# Fitting a minibinder to a mixed surface on phosphoglycerate mutase

How does a small protein hold a surface that is both greasy and charged? This site on Desulfatibacillum phosphoglycerate mutase set helical leucines and phenylalanines beside acidic side chains and a loop bearing a tyrosine. A binder had to cover nonpolar area without leaving polar groups stranded. Every structure and binding outcome here was predicted by computation, and none came from an experiment.

Target sequence: MSVIYLIRHGQASFGEDNYDKLSDLGVRQSQIVAQRLAEHGVKFDSVITGTLQRQIHTAQALYDAYEKKGLELPERKTMPEFNEYPSDEVLMGYLPRLEAKEPSLAEHFDKIYTDRRSFQLVFEKAMQTWASGQDDVPGITPWLEFTATVNKGLDAIMASHGSGTNVAVFSSGGPISVALQRTMHLSHERTMEVSWQVMNASITRLKFSGNRINLYAFNQFGHLEAVKDKTVLTYR

Starting 81-residue binder: RKRLFSWIPLSPAPLEAVRQIAAILERNPGLSAEETSRVVDRFIPTLSSPGDRWLLKVLRRVLRRLGSPEERLEQVRGVVN

Folding the sequences together gives this model.
């Protein structure tokens, strides 16, 4: 029996040209999860990230914490299969279609600049339309292709690791929700909803043997709660 | 600070276009709703994404409903500040 530790990246920065960068809070969250893993002395046989800066920088906190404790880690690897879905592209690709086809949202489109609820309704409808697989937009990766890519990444990990191994994967809410979908047989709609609930620097654990994979724990954030500072509890 | 709302990760291109629109309205404080719409229209084709263009089309529509140049400038500043 082996374990995959899916870790969502720390909070990202906003308002600058590079919002793929961790915020100061995101750095702190990364240190908290890394220190918890180092305190438990988890021996990782692989450390994997996607290609996103926020994922890579969250993983760096693990290396820093393990070094301070004199614990060894293997050289990190990158797998693009664990990148987040492109929510900005999806939103922007679906906005004109939603206005043309969704009369229930008519009163909200002119308010997206000033009313957070109006934006949330539009955003959620765009993401769910994409996740339905029934209204693809040219130039945007289909949701089903996104889910297939994540599952190929999980298959590759299971095929390349023997029994008694621990694998750290620094990823995002999208891939973590796909892993939950696979193990719990969620609909695409519920999978998209779950992706919005995964906490920054949370731990999700999957147990696998050969090609069998099961959920062990989902969205653990007790290490963040132990800090007793509610500002470190963030998601979405 | 450059976003009206922190929950939306807007790309740089539409934000820069709106900044330039704000600058034009500041330099020309008496523009009519129609003249303001034409200013916005200059920037829509500079955006490659249909969603980015849609954002400016919505902004144009909102600005056209405002009754004074002062209200239109305030709205545009609110998007970029």

The starting binder met the site mainly through its N-terminal loop and helix 3. Each round made substitutions in the template, meaning the best design so far, and was compared with it.

## Round 1: F5K

F5K outperformed the starting design in silico. Phe5, in the binder's N-terminal loop, had rested against target Tyr113, whereas lysine only brushed target Phe14. Lysine may have suited a partly exposed position, though the contacts alone did not explain the gain. This variant became the template.

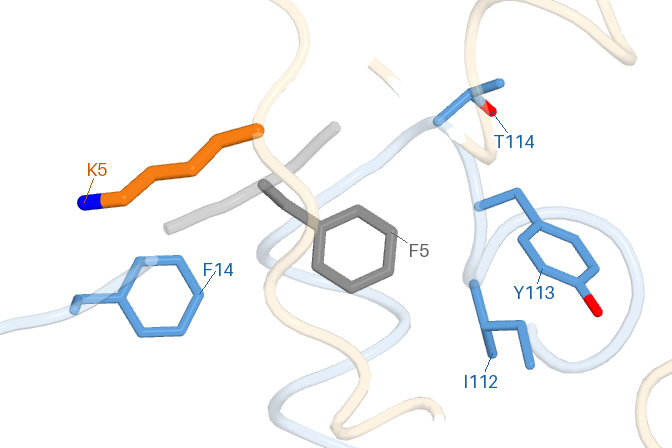
F5K near target Phe14, Ile112, Tyr113 and Thr114, with the old side chain gray, the new one orange and target residues blue. In every panel, a dashed line is a polar contact in that particular model; the text counts only contacts that most of the models share.

## Round 2: L4Q

With L4Q, the design underperformed badly in silico. The loop's Leu4 had only grazed target Tyr113 and Thr114, yet the glutamine variant could not be placed reliably. Such light contact offered little explanation for so large a loss. Leucine stayed.

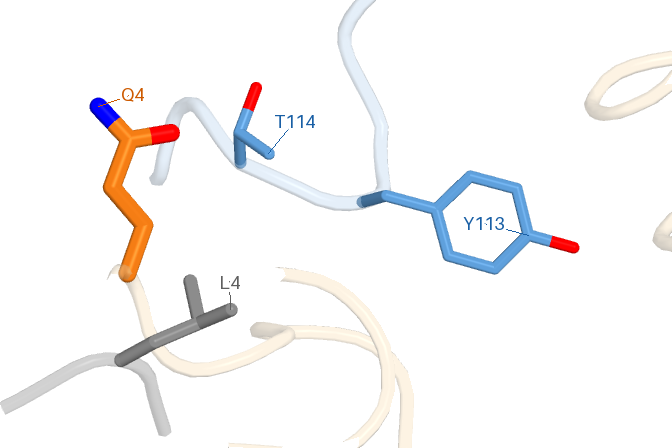
L4Q beside target Tyr113 and Thr114.

## Round 3: L4Q/V79I

L4Q/V79I also fell far below the template in silico and was dropped. Gln4 found no lasting partner, while Ile79 in helix 4 met target Tyr113 as valine had. The pose shifted, and binder Trp7 lost its hydrogen bond to the backbone of target Ile112. Since L4Q had been costly alone, isoleucine could not be blamed.

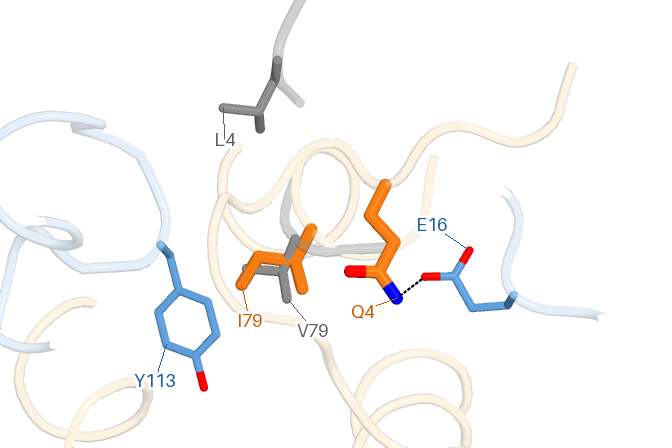
L4Q/V79I near target Glu16 and Tyr113, with the old binder superimposed on the new pose.

## Round 4: L59G

L59G underperformed by a wide margin in silico. Leu59 in helix 3 had leaned against target Tyr113, and with glycine no dependable pose emerged. Glycine removes a nonpolar side chain and tends to loosen helices, so either effect could have contributed. Leu59 was retained.

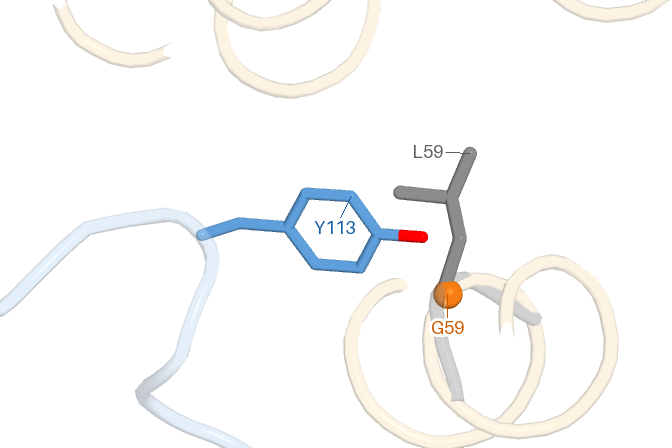
L59G next to target Tyr113.

## Round 5: S6T/R61T

The S6T/R61T pair heavily underperformed in silico and was discarded. The loop's Ser6 had skimmed target Phe14, while Arg61 in helix 3 had formed salt bridges with target Glu99 and Asp110. The variant's placement was uncertain. Short, neutral threonine cannot supply that charge pairing, a plausible cause, although S6T was not tested separately.

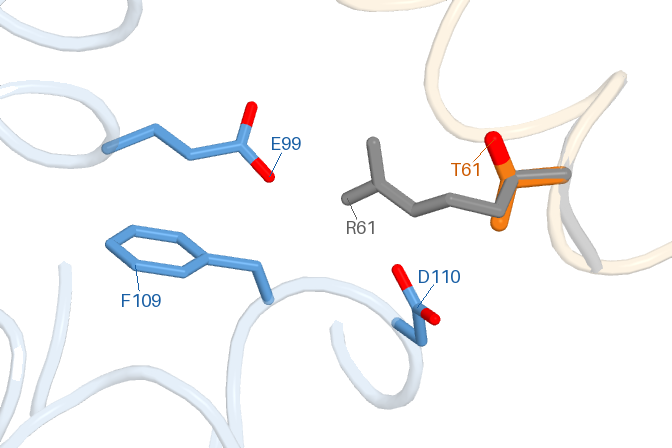
R61T near target Glu99, Phe109 and Asp110, with the variant superimposed on the earlier pose.

## Round 6: P14Y/Q75M

P14Y/Q75M outperformed the template in silico and replaced it. In helix 1, Pro14 had made no persistent contact, but tyrosine lay against target Tyr113 and hydrogen-bonded to it. In helix 4, methionine settled against target Tyr113 and Thr114, which Gln75 had scarcely reached. Both plausibly enclosed this target loop more fully, and this round could not divide the credit.

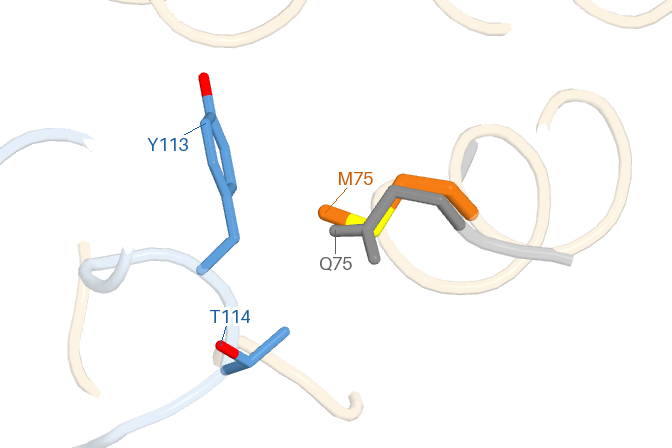
Q75M beside target Tyr113 and Thr114.

## Round 7: P9L/V62Q

In silico, P9L/V62Q underperformed severely, so neither substitution was kept. The loop's Pro9 had nestled against target Asp88, Leu91 and Phe119. Leucine kept Asp88 but traded the nonpolar pair for target Tyr19. In helix 3, Gln62 preserved valine's contact with target Asp110, hydrogen-bonded to its backbone and reached Tyr113. That new bond apparently could not offset the losses, which included binder Leu55's contact with target Leu95.

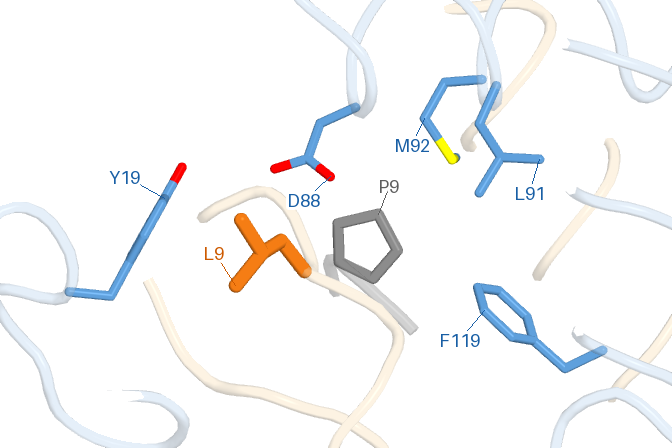
P9L among target Tyr19, Asp88, Leu91, Met92 and Phe119.

## Round 8: K2V/V79H

K2V/V79H underperformed in silico and was set aside. Neither residue at loop position 2 engaged the target consistently. His79 still met target Tyr113 from helix 4, but binder Tyr14 no longer lay against that residue. A larger, more polar ring may have disturbed the local fit, though an indirect effect of K2V remained possible.

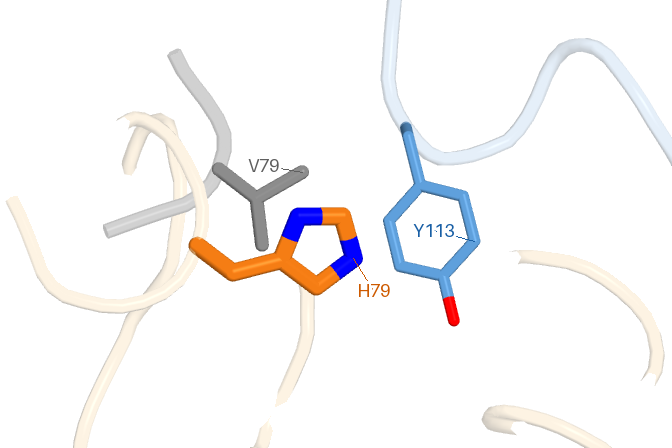
V79H next to target Tyr113.

## Round 9: P9I/R61S

A steep drop followed P9I/R61S, which underperformed in silico and was not adopted. Ile9 lost proline's contacts with target Leu91 and Phe119, and both it and Ser61 only grazed their acidic neighbors. Arg61's salt bridges were gone, as was binder Trp7's bond to the target Ile112 backbone. New nonpolar contacts from binder Leu4, Ile8 and Leu55 seemed insufficient compensation.

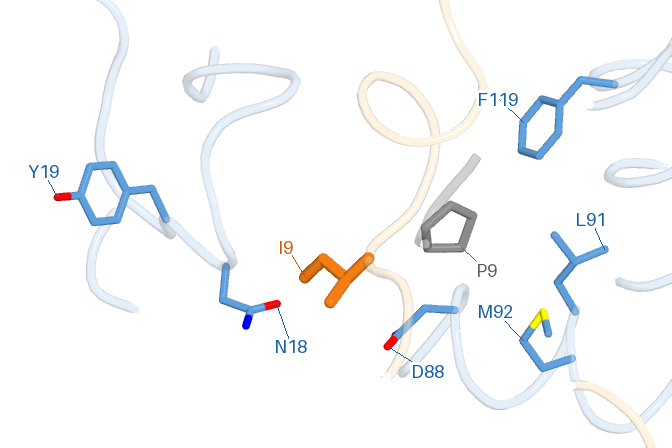
P9I near target Asn18, Tyr19, Asp88, Leu91, Met92 and Phe119.

## Round 10: L4Q/L10F

L4Q/L10F outperformed in silico and became the template. Leu10 in the loop had lacked a regular partner, while phenylalanine reached target Tyr113. Binder Tyr14 stopped resting against that residue but kept its hydrogen bond. The added aromatic contact was the likelier benefit, although L10F was never tried alone. Leu4 had already drifted out of contact, which may explain why glutamine, also unengaged, was now tolerated.

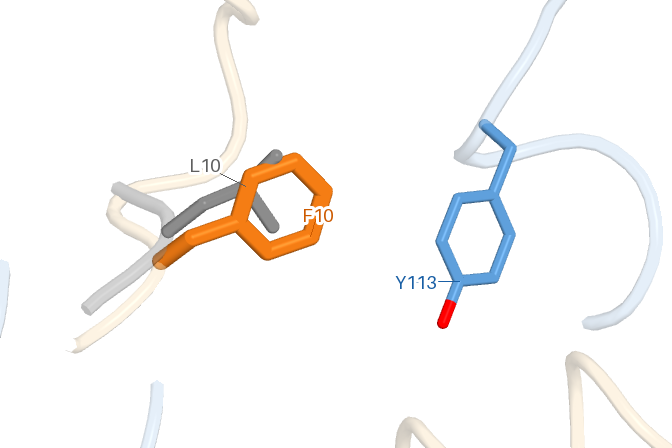
L10F beside target Tyr113.

## Round 11: K5F/M75Q

Restoring the original residues with K5F/M75Q gave a design that greatly underperformed in silico. Lys5 had by now settled against target Phe14, and Met75 against Tyr113 and Thr114. Phenylalanine only brushed Tyr113, and glutamine only brushed Tyr113 and Thr114. The result agreed with the earlier gains without separating the two positions, and the template stood.

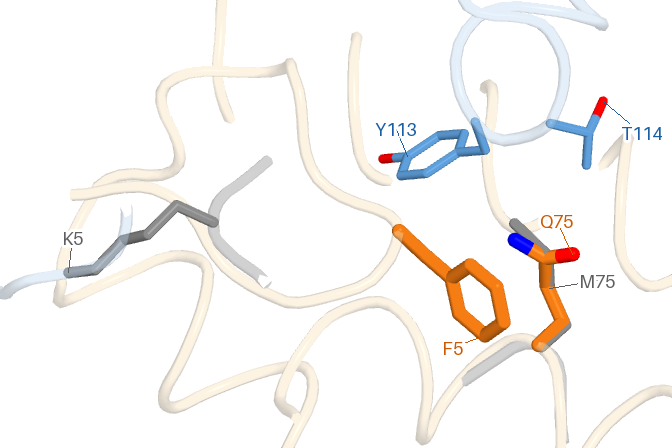
K5F/M75Q near target Tyr113 and Thr114, with the old binder superimposed on the new pose.

## Round 12: T36V

T36V performed about level with the template in silico. Neither side chain at this helix 2 position held a target contact, so exchanging a hydroxyl for a methyl plausibly mattered little. Binder Tyr14 again rested against target Tyr113, with no clear benefit. Threonine stayed.

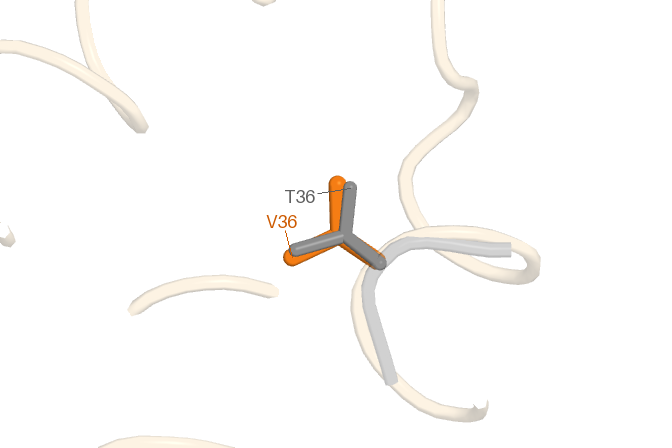
T36V, with no target residue close enough to be drawn.

## Round 13: R61E

On its own, R61E underperformed drastically in silico and was rejected. Arginine had paired with target Glu99 and Asp110, and the glutamate variant had no trustworthy pose. Reversing the charge presumably turned attraction into repulsion. This isolated position 61, which had previously changed only in combinations.

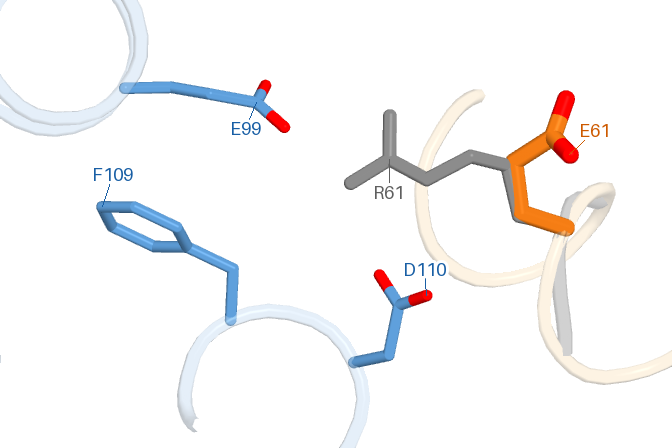
R61E near target Glu99, Phe109 and Asp110, with the variant superimposed on the earlier pose.

## Round 14: L55M/M75F

The template held against L55M/M75F, which underperformed in silico. Leu55 in helix 3 had contacted target Met92 and Leu95 and made a backbone hydrogen bond with Tyr113. Methionine retained only Met92. The binder adopted a different pose, with Phe75 against target Met92, Val137 and Ile140 instead of Tyr113 and Thr114. Side-chain shape evidently mattered as well as hydrophobicity, though either substitution could have caused the move.

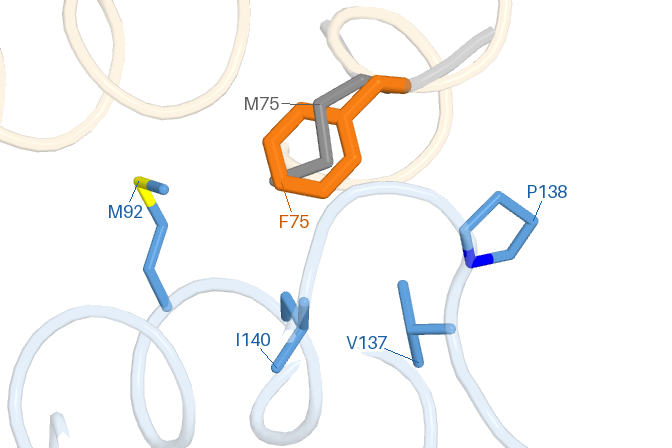
M75F near target Met92, Val137, Pro138 and Ile140, with the old binder superimposed on the new pose.

## Round 15: P9Q/R61K

P9Q/R61K underperformed sharply in silico and went no further. Pro9 had fitted against target Asp88, Leu91 and Met92, whereas glutamine made only glancing contacts, extending to the target's Phe14–Asp17 stretch. Lys61 kept the salt bridge to target Asp110 but lost Glu99. Arginine's broad guanidinium may span both acids better, although losing proline's compact, rigid ring could also explain the drop.

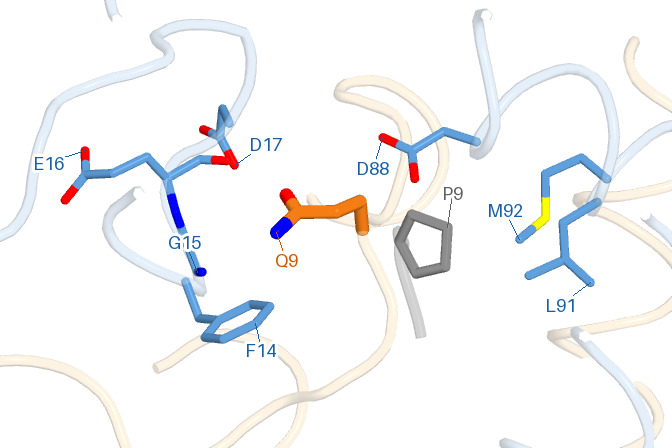
P9Q near target Phe14, Gly15, Glu16, Asp17, Asp88, Leu91 and Met92.

## Round 16: Y14F

Y14F, which removed just a hydroxyl, underperformed by a large margin in silico. The binder's Tyr14 had hydrogen-bonded to target Tyr113. Phenylalanine lost that bond and merely skimmed target Met92 in a different pose. The hydroxyl therefore appeared to help orient the binder, and tyrosine was kept.

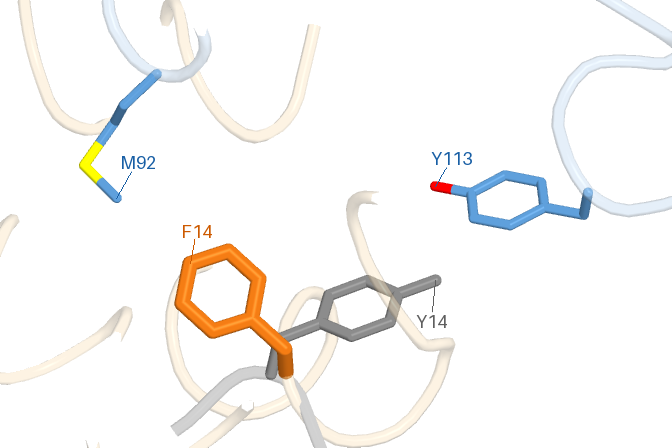
Binder Y14F near target Met92 and Tyr113.

## Round 17: L56W/V58A

L56W/V58A substantially underperformed in silico and was not carried forward. In helix 3, tryptophan grazed target Tyr113 just as Leu56 had. Val58 had pressed against Tyr113, but alanine scarcely reached it or target Phe109. Added bulk at one position apparently did not replace close contact at the other, though their effects were not separated.

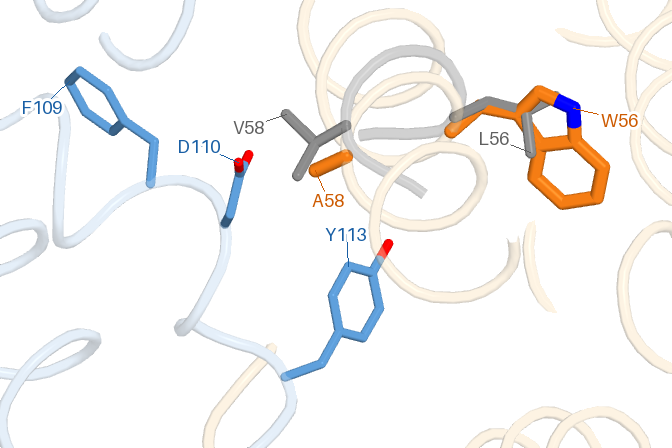
L56W/V58A near target Phe109, Asp110 and Tyr113.

## The final design

The best design came from round 10 and carried L4Q/F5K/L10F/P14Y/Q75M. It far outperformed the starting binder in silico, and its interface was predicted with confidence.

Final sequence: RKRQKSWIPFSPAYLEAVRQIAAILERNPGLSAEETSRVVDRFIPTLSSPGDRWLLKVLRRVLRRLGSPEERLEMVRGVVN

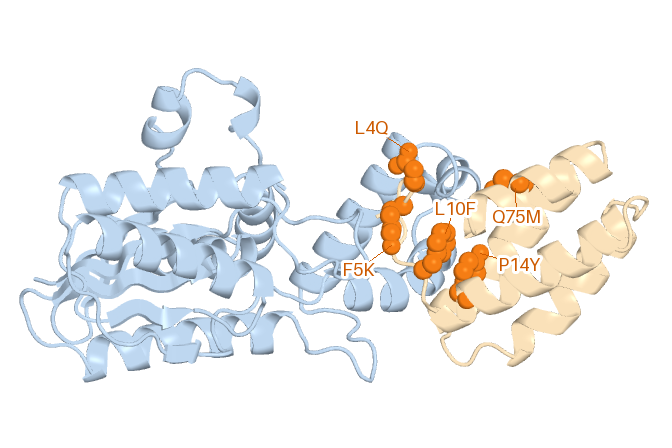
The final complex, with the target pale blue, the binder pale orange and side chains that differ from the start as orange spheres.

## What this target wants

Above all, the predictions favored surrounding target Tyr113. Binder Ile8, Phe10, Val58, Leu59, Met75 and Val79 supplied nonpolar contacts, while Tyr14 added a hydrogen bond that phenylalanine could not replace. Target Glu99 and Asp110 favored positive partners, with binder Arg61 bridging both and Arg65 pairing with Asp110.

On the neighboring helical surface, the models favored compact binder Pro9 against target Asp88, Leu91 and Met92, and binder Leu55 against Met92 and Leu95, though both were only replaced in combinations. Lysine was preferred to phenylalanine at binder position 5, near target Phe14. Binder Trp7 and Trp54 combined broad ring contacts with hydrogen bonds, to the target Ile112 backbone and Glu99 respectively, but neither was varied.

The predictions argued against an acid at position 61, against trimming side chains around target Tyr113, and against assuming that one hydrophobic residue could stand in for another. They also favored judging peripheral substitutions in context, since L4Q was costly in one template and tolerated, alongside L10F, in a later one.